The site on the exosome subunit Rrp4 posed a problem of mixed chemistry. Prolines, valines and aromatic rings offered nonpolar surface, but they lay among arginines and loop backbone that need water or polar partners. A binder had to cover the former while satisfying the latter.

Target sequence: MIKKEKEPITQEDSNEITSSDGKIENSKRDIVVPGEIIAKGEDFLPGEGTIRDGEEIVAVRYGLLDKSERLLKIIPMKGVYIPRKGNTIIGMVTDITLNGWFVDINSPYNSFLTIKECSAYVPRGRDLSDYYKVGDFLTAKVLALRGKVYDLTMKESKSLHKISDGLIIVVNPHAVPRIIGRGGSMIGMIKEETETNITVGQNGLIWIKGKEDDMEILAKDAIEFIAKKPFVDGLTESVKEFLEKRKNK

Starting minibinder, 70 residues in three helices: MTKKEIKKEMKEEIELYKEVYGDLDDLDDDDKDEYQRLGFIMFIELMGGIKYYYKEANKYFKLFKKLYNQ

Predicted starting complex, target first:
Amino acid sequence: MIKKEKEPITQEDSNEITSSDGKIENSKRDIVVPGEIIAKGEDFLPGEGTIRDGEEIVAVRYGLLDKSERLLKIIPMKGVYIPRKGNTIIGMVTDITLNGWFVDINSPYNSFLTIKECSAYVPRGRDLSDYYKVGDFLTAKVLALRGKVYDLTMKESKSLHKISDGLIIVVNPHAVPRIIGRGGSMIGMIKEETETNITVGQNGLIWIKGKEDDMEILAKDAIEFIAKKPFVDGLTESVKEFLEKRKNK
Amino acid sequence: MTKKEIKKEMKEEIELYKEVYGDLDDLDDDDKDEYQRLGFIMFIELMGGIKYYYKEANKYFKLFKKLYNQ
């Protein structure tokens, strides 16, 4: 991936509007990856997410290139989630139809929950908005793609339900494997140390519910620590230390 | 770190990633490559960022894809 996807920015190679107003982004060329050379020459300054290597400035983060005058910095972006059959996701109802609900699952793909697959019994003739309405969050499992829409189910487990309380946070979906840990060991430790219930949507949305708001926030902080930690030997031990330090305050 | 140590860490990260997202064989080639690329970027950021690896990043991405696909 650290092939050059875009030409490095030079004074002579400035495109369109990126050099004129300093804050106007060129969406066609905004996204950079680590290792990409984003500028050449001494006229540019390295900002957050970049480094200078000789006459070159190189991205060291995935994200949007932001140029302000001569300063180049990277605004971090979250990764794309592509649904995987069997994933547990957290989604938000976006539309109600005669046969069910469209759900935003933090993906470029649409998803749909039918009446038969929702968590409740829906008698004939009932208004579907009485069960889930636009803006409601729910947990579900991803089924197969049908045409251009992924089918969802809430029937496979009683833990699949409408979310009505607690805290929902969003992380880079590609950080989810480290947040869960091998065999669930990392998230299990966080749950135990904070005395919270946590559902990790494999789409990057995470639901946290505990008895105390302080413990919910602590769990959030631990998860975000994992998602943002760039270089850690012994991550589990680092997270334990982080939690112990915060609890003693 | 040595090449051998990097390869070992890479294998461990790939196994963890596969526990969640699988082998990606049901995706078309472009979507699979992009998903593997995003996973590789996460690996590099967790290993201390591209600062240590950016000159060889393309070689390590090729290795990552090879190890992911067996």
């Amino acid at each position: 991936m650290i092939k050059k996807e875009k030409e490095p920015i030079t004074q002579e190679d400035s495109n369109e509007i990126t050099s004129s107003d300093g804050k106007i982004e060129n969406s066609k060329r905004d996204i950079v990856v680590p290792g990409e050379i984003i500028a050449k020459g001494e006229d540019f300054l390295p900002g957050e997410g970049t480094i200078r290597d000789g006459e070159e400035i190189v991205a060291v983060r995935y994200g949007l290139l932001d140029k302000s005058e001569r300063l180049l910095k990277i605004i971090p972006m979250k990764g794309v989630y592509i649904p995987r059959k069997g994933n547990t996701i957290i989604g938000m109802v976006t539309d109600i139809t005669l046969n069910g609900w469209f759900v935003d699952i933090n993906s470029p793909y649409n998803s749909f929950l039918t009446i038969k697959e929702c968590s409740a019994y829906v008698p004939r003739g009932r208004d579907l908005s009485d069960y889930y309405k636009v803006g409601d969050f729910l947990t579900a499992k991803v089924l197969a793609l049908r045409g251009k829409v992924y089918d969802l189910t809430m029937k496979e487990s009683k833990s699949l339900h409408k979310i009505s309380d607690g805290l929902i946070i969003v992380v880079n979906p590609h950080a989810v494997p480290r947040i869960i840990g091998r065999g669930g060991s990392m998230i299990g430790m966080i749950k135990e140390e904070t005395e919270t219930n946590i559902t990790v949507g494999q789409n990057g949305l995470i639901w946290i519910k505990g008895k105390e708001d302080d413990m919910e926030i602590l769990a959030k902080d631990a998860i975000e620590f994992i998602a943002k930690k760039p270089f850690v030997d012994g991550l589990t031990e680092s997270v334990k230390e982080f939690l112990e330090k915060r609890k003693n305050k | 770190m040595t090449k051998k140590e990097i390869k070992k860490e890479m294998k461990e990260e790939i196994e963890l990633y596969k526990e969640v997202y699988g082998d990606l064989d049901d995706l078309d080639d472009d979507d699979k490559d992009e998903y593997q690329r995003l996973g590789f970027i996460m690996f590099i950021e967790l290993m201390g960022g591209i600062k240590y690896y950016y000159k060889e990043a393309n070689k390590y991405f090729k290795l990552f894809k090879k190890l992911y696909n067996q």

Every structure and binding outcome here came from computation, not experiment. Each mutant was built on the baseline, the best design up to that point, and compared with it.

## Mutant 1: M10I, Y35L, A57K

Binder Y35, in helix 2, lay against target Y81, I82 and H174 and hydrogen-bonded to the I82 backbone. Binder M10 and A57 had no stable contacts. Scoring placed the mutant below the baseline in predicted binding. No reliable pose emerged. Leucine lacks tyrosine's ring and hydroxyl, a plausible cost, but the other mutations could also have been responsible.

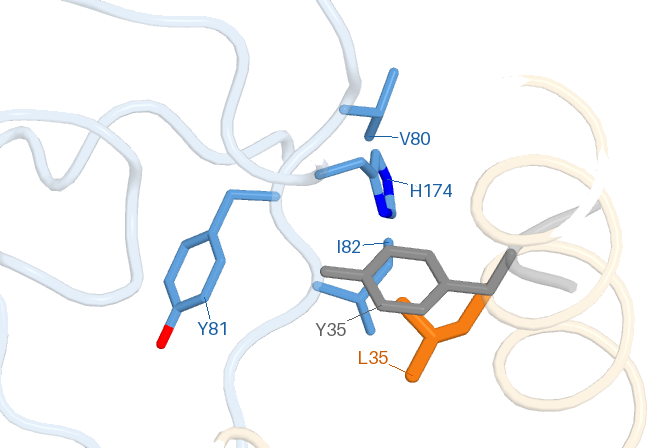
Y35L near target Y81, I82 and H174, with the old side chain gray, the new one orange and target residues blue. Throughout, dashed lines are the polar contacts of just the one model drawn; the text goes by what most predictions agree on, which may be fewer bonds.

## Mutant 2: E13D, K55I

Binder E13, in helix 1, grazed target R178, while K55 in helix 3 had no lasting partner. The predicted change in binding was a large decrease. The mutant could not be placed with confidence, and such sparse contacts did not explain the drop. Aspartate and isoleucine favor helices less than the residues they replaced, so the fold may have suffered.

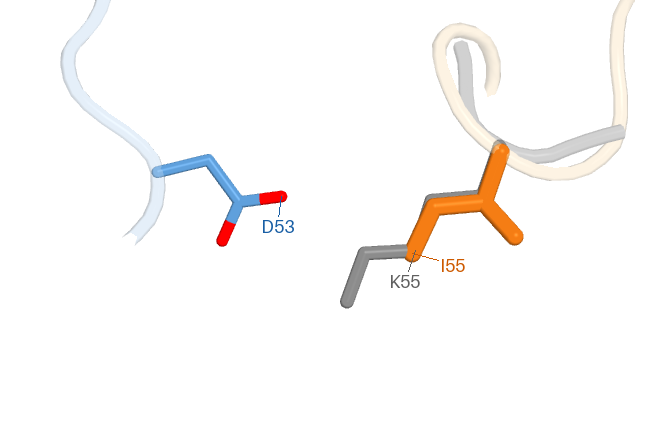
K55I near target D53, overlaid on the earlier design's pose.

## Mutant 3: E34L, G48I

Binder E34, in helix 2, made no consistent contact, and loop residue G48 brushed target P230 and F231. The mutant was predicted to bind far better and became the baseline.

The binder shifted, with I48 resting on target P230 and L34 just reaching target I31. Binder E9 and E19 gained packing on target F231 and R182 respectively, while binder Y17 left target H174. Added nonpolar surface may have favored this seating, though neither mutation was tested alone.

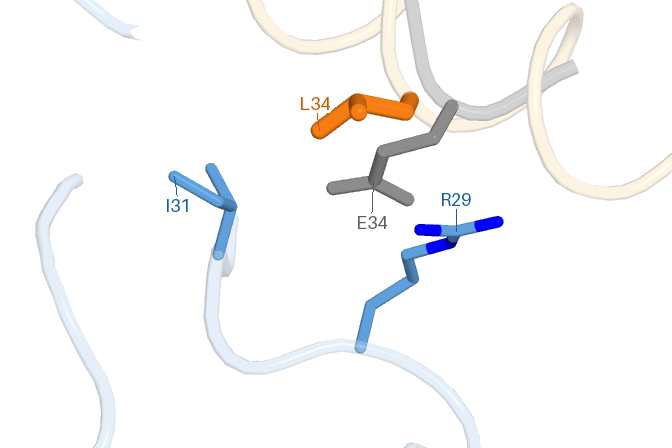
E34L near target R29 and I31.

## Mutant 4: I48S, N58Y

Binder I48 rested on target P230. In helix 3, N58 touched target G35 and hydrogen-bonded to the P34 backbone. Predicted binding rose above the baseline, and both mutations were carried forward.

S48 gave up its contact, but Y58 spread across target V33, G35 and E36, with a main-chain hydrogen bond to P34. Glycine leaves backbone exposed for a flat ring to cover, which probably outweighed the lost packing.

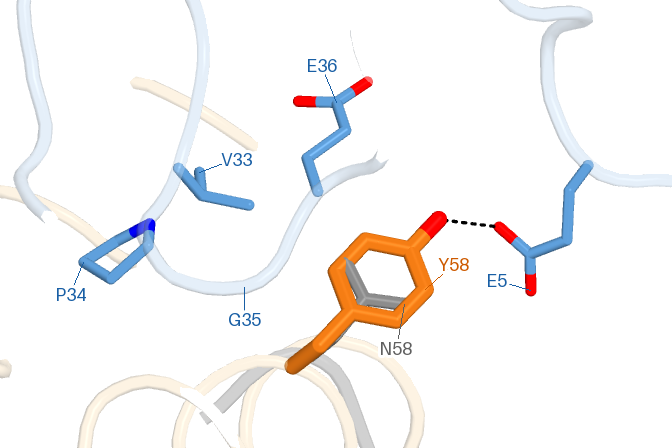
N58Y near target V33, P34, G35 and E36.

## Mutant 5: Y21D, Y58L

Binder Y21, ending helix 1, touched target P177 and bonded through its backbone to target R84. Binder Y58 covered target V33, G35 and E36. The computed effect was a decrease in binding. D21 traded P177 for a hydrogen bond to target Q202, and L58 lost V33 and E36. Both positions kept their backbone bonds, suggesting that the missing ring packing mattered.

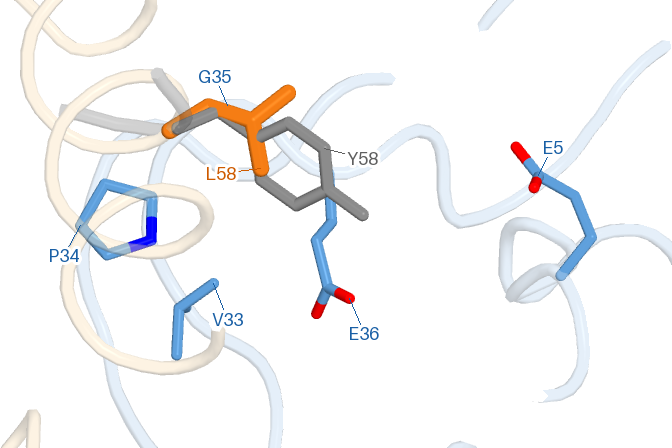
Y58L near target V33, P34, G35 and E36.

## Mutant 6: M42P, Y54I

Binder M42, in helix 2, leaned on target H174. Y54, in helix 3, nestled among target P34, G35, I51, V58 and V60. Modelling indicated a far poorer binder, with no dependable pose. Proline lacks the amide hydrogen a helix needs, and isoleucine cannot reach as far as tyrosine, so either could have done the damage.

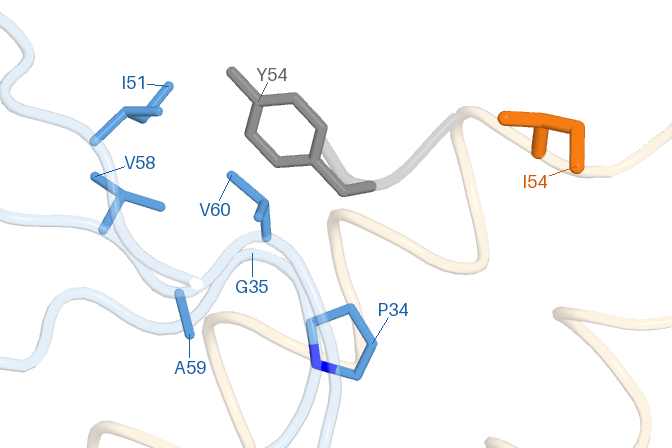
Y54I near target P34, G35, I51, V58 and V60, overlaid on the earlier design's pose.

## Mutant 7: V20M, E45R

Binder V20, in helix 1, touched target P177 and I180 and bonded through its backbone to Q202. E45, in helix 2, hydrogen-bonded to target Y62, H174 and the G79 backbone, and lay against K78. The mutant landed far below the baseline in predicted binding.

R45 still bonded to Y62 and H174 but lost K78 and G79, while M20 lost Q202. A positive side chain probably fitted poorly beside a lysine, although the methionine may have contributed.

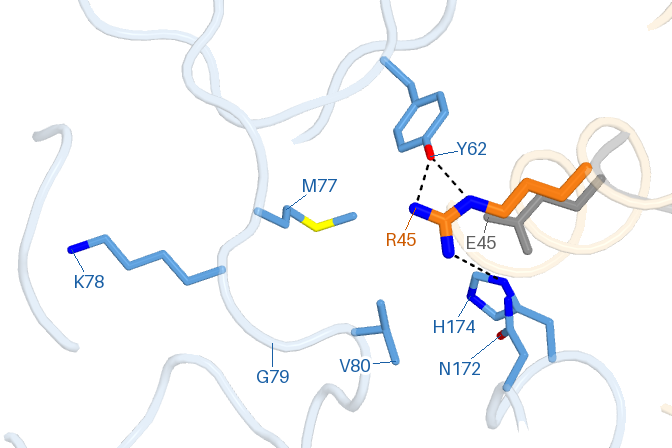
E45R near target Y62, K78, G79 and H174.

## Mutant 8: L34F, Y54Q

Binder L34 touched target K28 and I31, while binder Y54 filled the patch around target I51 and shared a backbone bond with G35. Binding was predicted to decrease. F34 reached target R29, I31 and I82, but Q54 retained only target V60. A flexible polar amide was probably a poor substitute for a ring on this nonpolar patch.

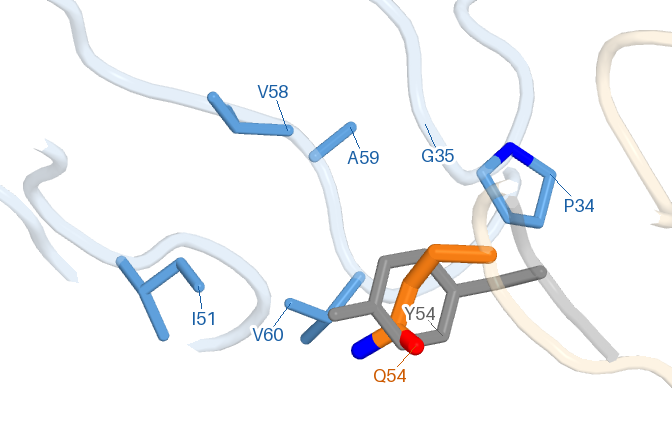
Y54Q near target P34, G35, I51, V58 and V60.

## Mutant 9: E9K, Y21M, F40Y

Binder E9, in helix 1, sat near the like-charged target D233. Binder Y21 contacted target P177 and R84, and F40 in helix 2 touched target V33. The mutant was expected to bind about as well as the baseline and was not kept.

K9 formed a salt bridge with D233, M21 lay against target P177 and Q202, and Y40 stayed on V33. Binder Y17 lost P177, so gains and losses may have cancelled.

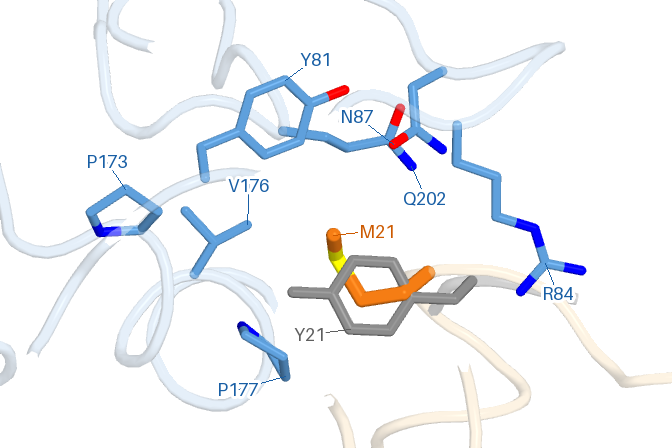
Y21M near target R84, P177 and Q202.

## Mutant 10: M42N, L46F, K55E

In helix 2, binder M42 and L46 rested on target H174 and R178 respectively, while binder K55 skimmed target D53. Scoring put predicted binding far below the baseline.

N42 kept H174, F46 added target F231, and binder Y17 slipped off target P177. These contacts hardly explained so large a fall. Burying a polar asparagine, or bringing glutamate near D53, might have been costly.

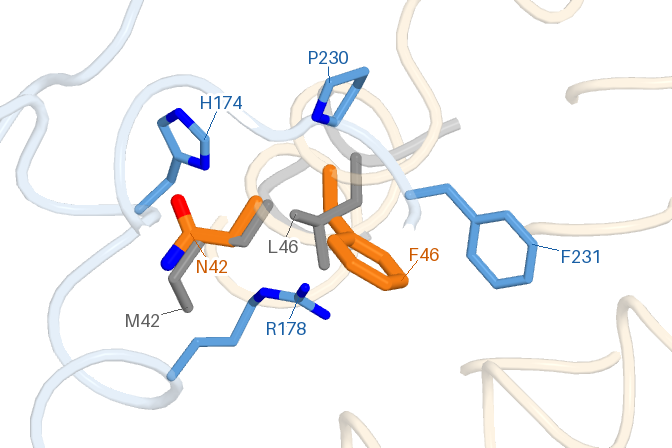
L46F and M42N near target H174, R178, P230 and F231.

## Mutant 11: E15Y, A57L

Binder E15, in helix 1, formed a salt bridge with target R182, and A57 in helix 3 touched target P34. Predicted binding was essentially unchanged, and the baseline stayed. Y15 lay along R182 and hydrogen-bonded to it, while L57 remained on P34. Binder E12 took over the salt bridge, perhaps making the charge at position 15 dispensable.

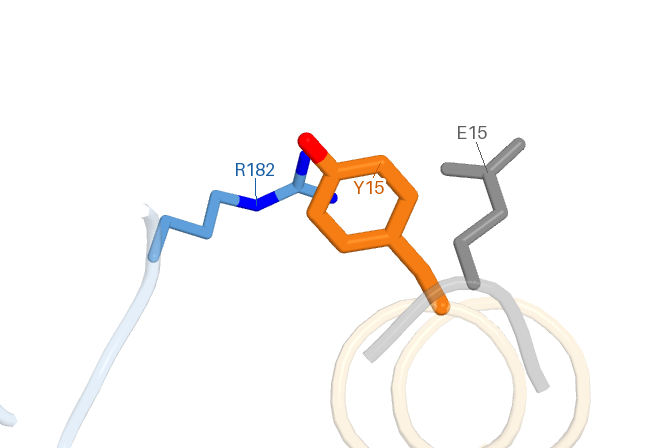
E15Y near target R182.

## Mutant 12: R37Y, Y54W

Binder R37, in helix 2, paired with target E36, bonded to the I31 backbone and touched V33. Binder Y54 occupied the patch around target I51. The prediction was for a much poorer binder.

Y37 lay against target V33, P34 and Y62 without either polar link. W54 lost target P34 and the G35 backbone bond, and the pose moved. Lost charge pairing or an oversized ring could each have unseated the binder.

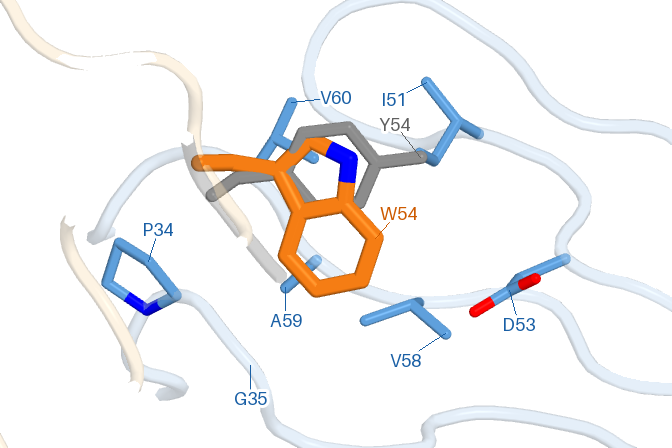
Y54W near target P34, G35, I51, V58 and V60.

## Mutant 13: E12M, L24R, E45V

Binder E12 had no steady partner, loop residue L24 grazed target R84, and binder E45 bonded to target Y62, G79 and H174. Computed binding fell far below the baseline.

In a shifted pose, M12 reached target V232 and D233, R24 found no partner, and V45 merely brushed Y62. Valine's side chain cannot hydrogen-bond, so losing the glutamate's network was a likely cause, though not an isolated one.

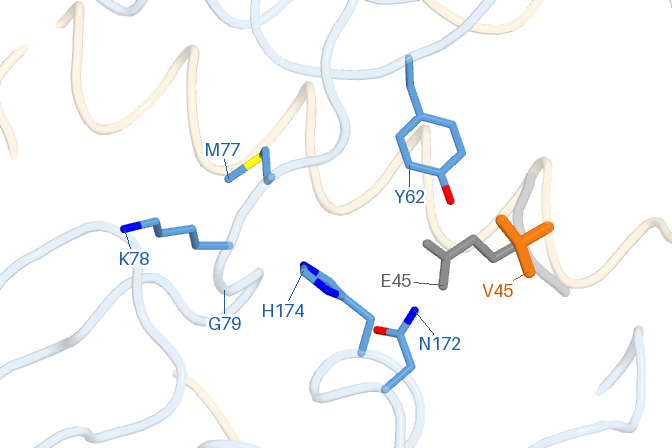
E45V near target Y62, K78, G79 and H174.

## Mutant 14: E15Q, I41V, Y53D

Binder E15 paired with target R182, I41 in helix 2 touched target Y62, and loop residue Y53 made no regular contact. Predicted binding increased, and all three mutations entered the baseline.

Q15 still lay against R182, V41 touched target M77 as well as Y62, and binder D53 stayed free. Binder Y35 gained a bond to the target P83 backbone, while binder E45 lost Y62. The smaller valine may have let helix 2 settle, but the contacts singled out no cause.

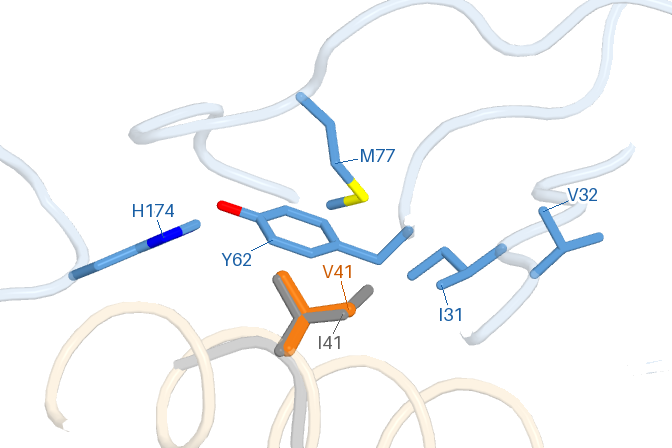
I41V near target I31, Y62, M77 and H174.

## Mutant 15: Y35F, Y58D

Binder Y35 bonded to the target P83 backbone and leaned on R84, while binder Y58 covered target V33 through E36. The mutant was modelled as a far weaker binder. The pose shifted, F35 moved to target H174, and D58 lost all stable contact. Aspartate removed the ring and may have been repelled by E36, while the missing hydroxyl at 35 could have added to the cost.

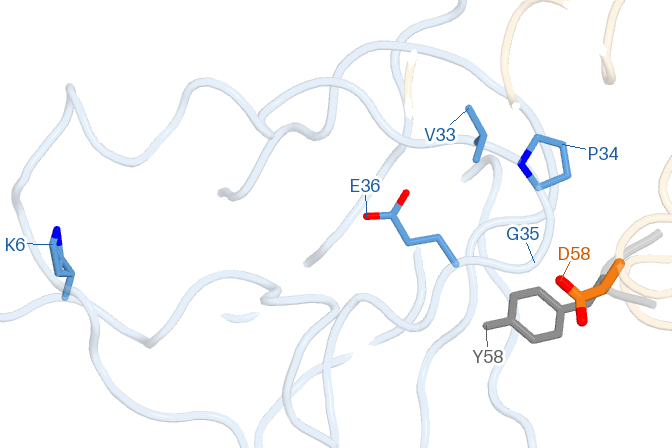
Y58D near target V33, P34, G35 and E36.

## Mutant 16: F40M, K62T

Binder F40 rested on target V33, and K62 in helix 3 lightly touched target E5. Scoring left the mutant far below the baseline in predicted binding. M40 still reached V33 and T62 had no partner, changes too small to explain the result. The binder's own helix packing may have been disturbed.

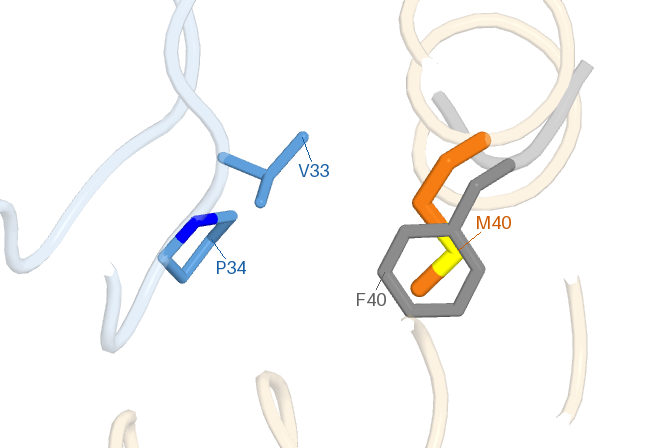
F40M near target V33 and P34.

## The resulting design

Mutant 14 was the best overall, predicted to bind far better than the start. It carried E15Q, E34L, I41V, G48S, Y53D and N58Y.

Final sequence: MTKKEIKKEMKEEIQLYKEVYGDLDDLDDDDKDLYQRLGFVMFIELMSGIKYDYKEAYKYFKLFKKLYNQ

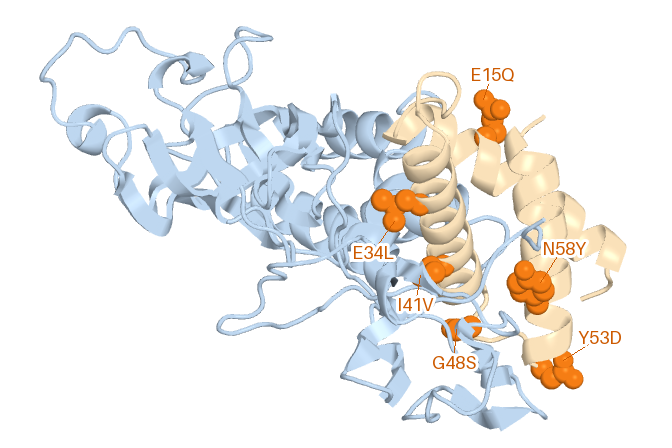
The final complex, with the target pale blue, the binder pale orange and side chains that differ from the start as orange spheres.

The predictions favored tyrosines at binder positions 54 and 58, the first on target P34, G35, I51, V58 and V60, the second across target V33 through E36. Along helix 2, they favored nonpolar side chains at 34, 38, 40, 41 and 44 around target I31, V33 and Y62, and at 42, 46 and 47 by target H174, R178 and F231. In helix 1, binder L16, Y17, V20 and Y21 covered target P177.

The preferred design also kept specific polar links: binder E45 to target G79 and H174, binder R37 to target E36, binder Y35 to target P83, and binder E19 to target R182. Position 15 tolerated neutral replacements.

Because mutations always came in groups, the warnings remained inferences. The predictions favored avoiding smaller or larger residues at 54, loss of the ring at 58, a positive or nonpolar residue at 45, and proline or asparagine at 42. They also argued for caution at helical positions that scarcely touched the target.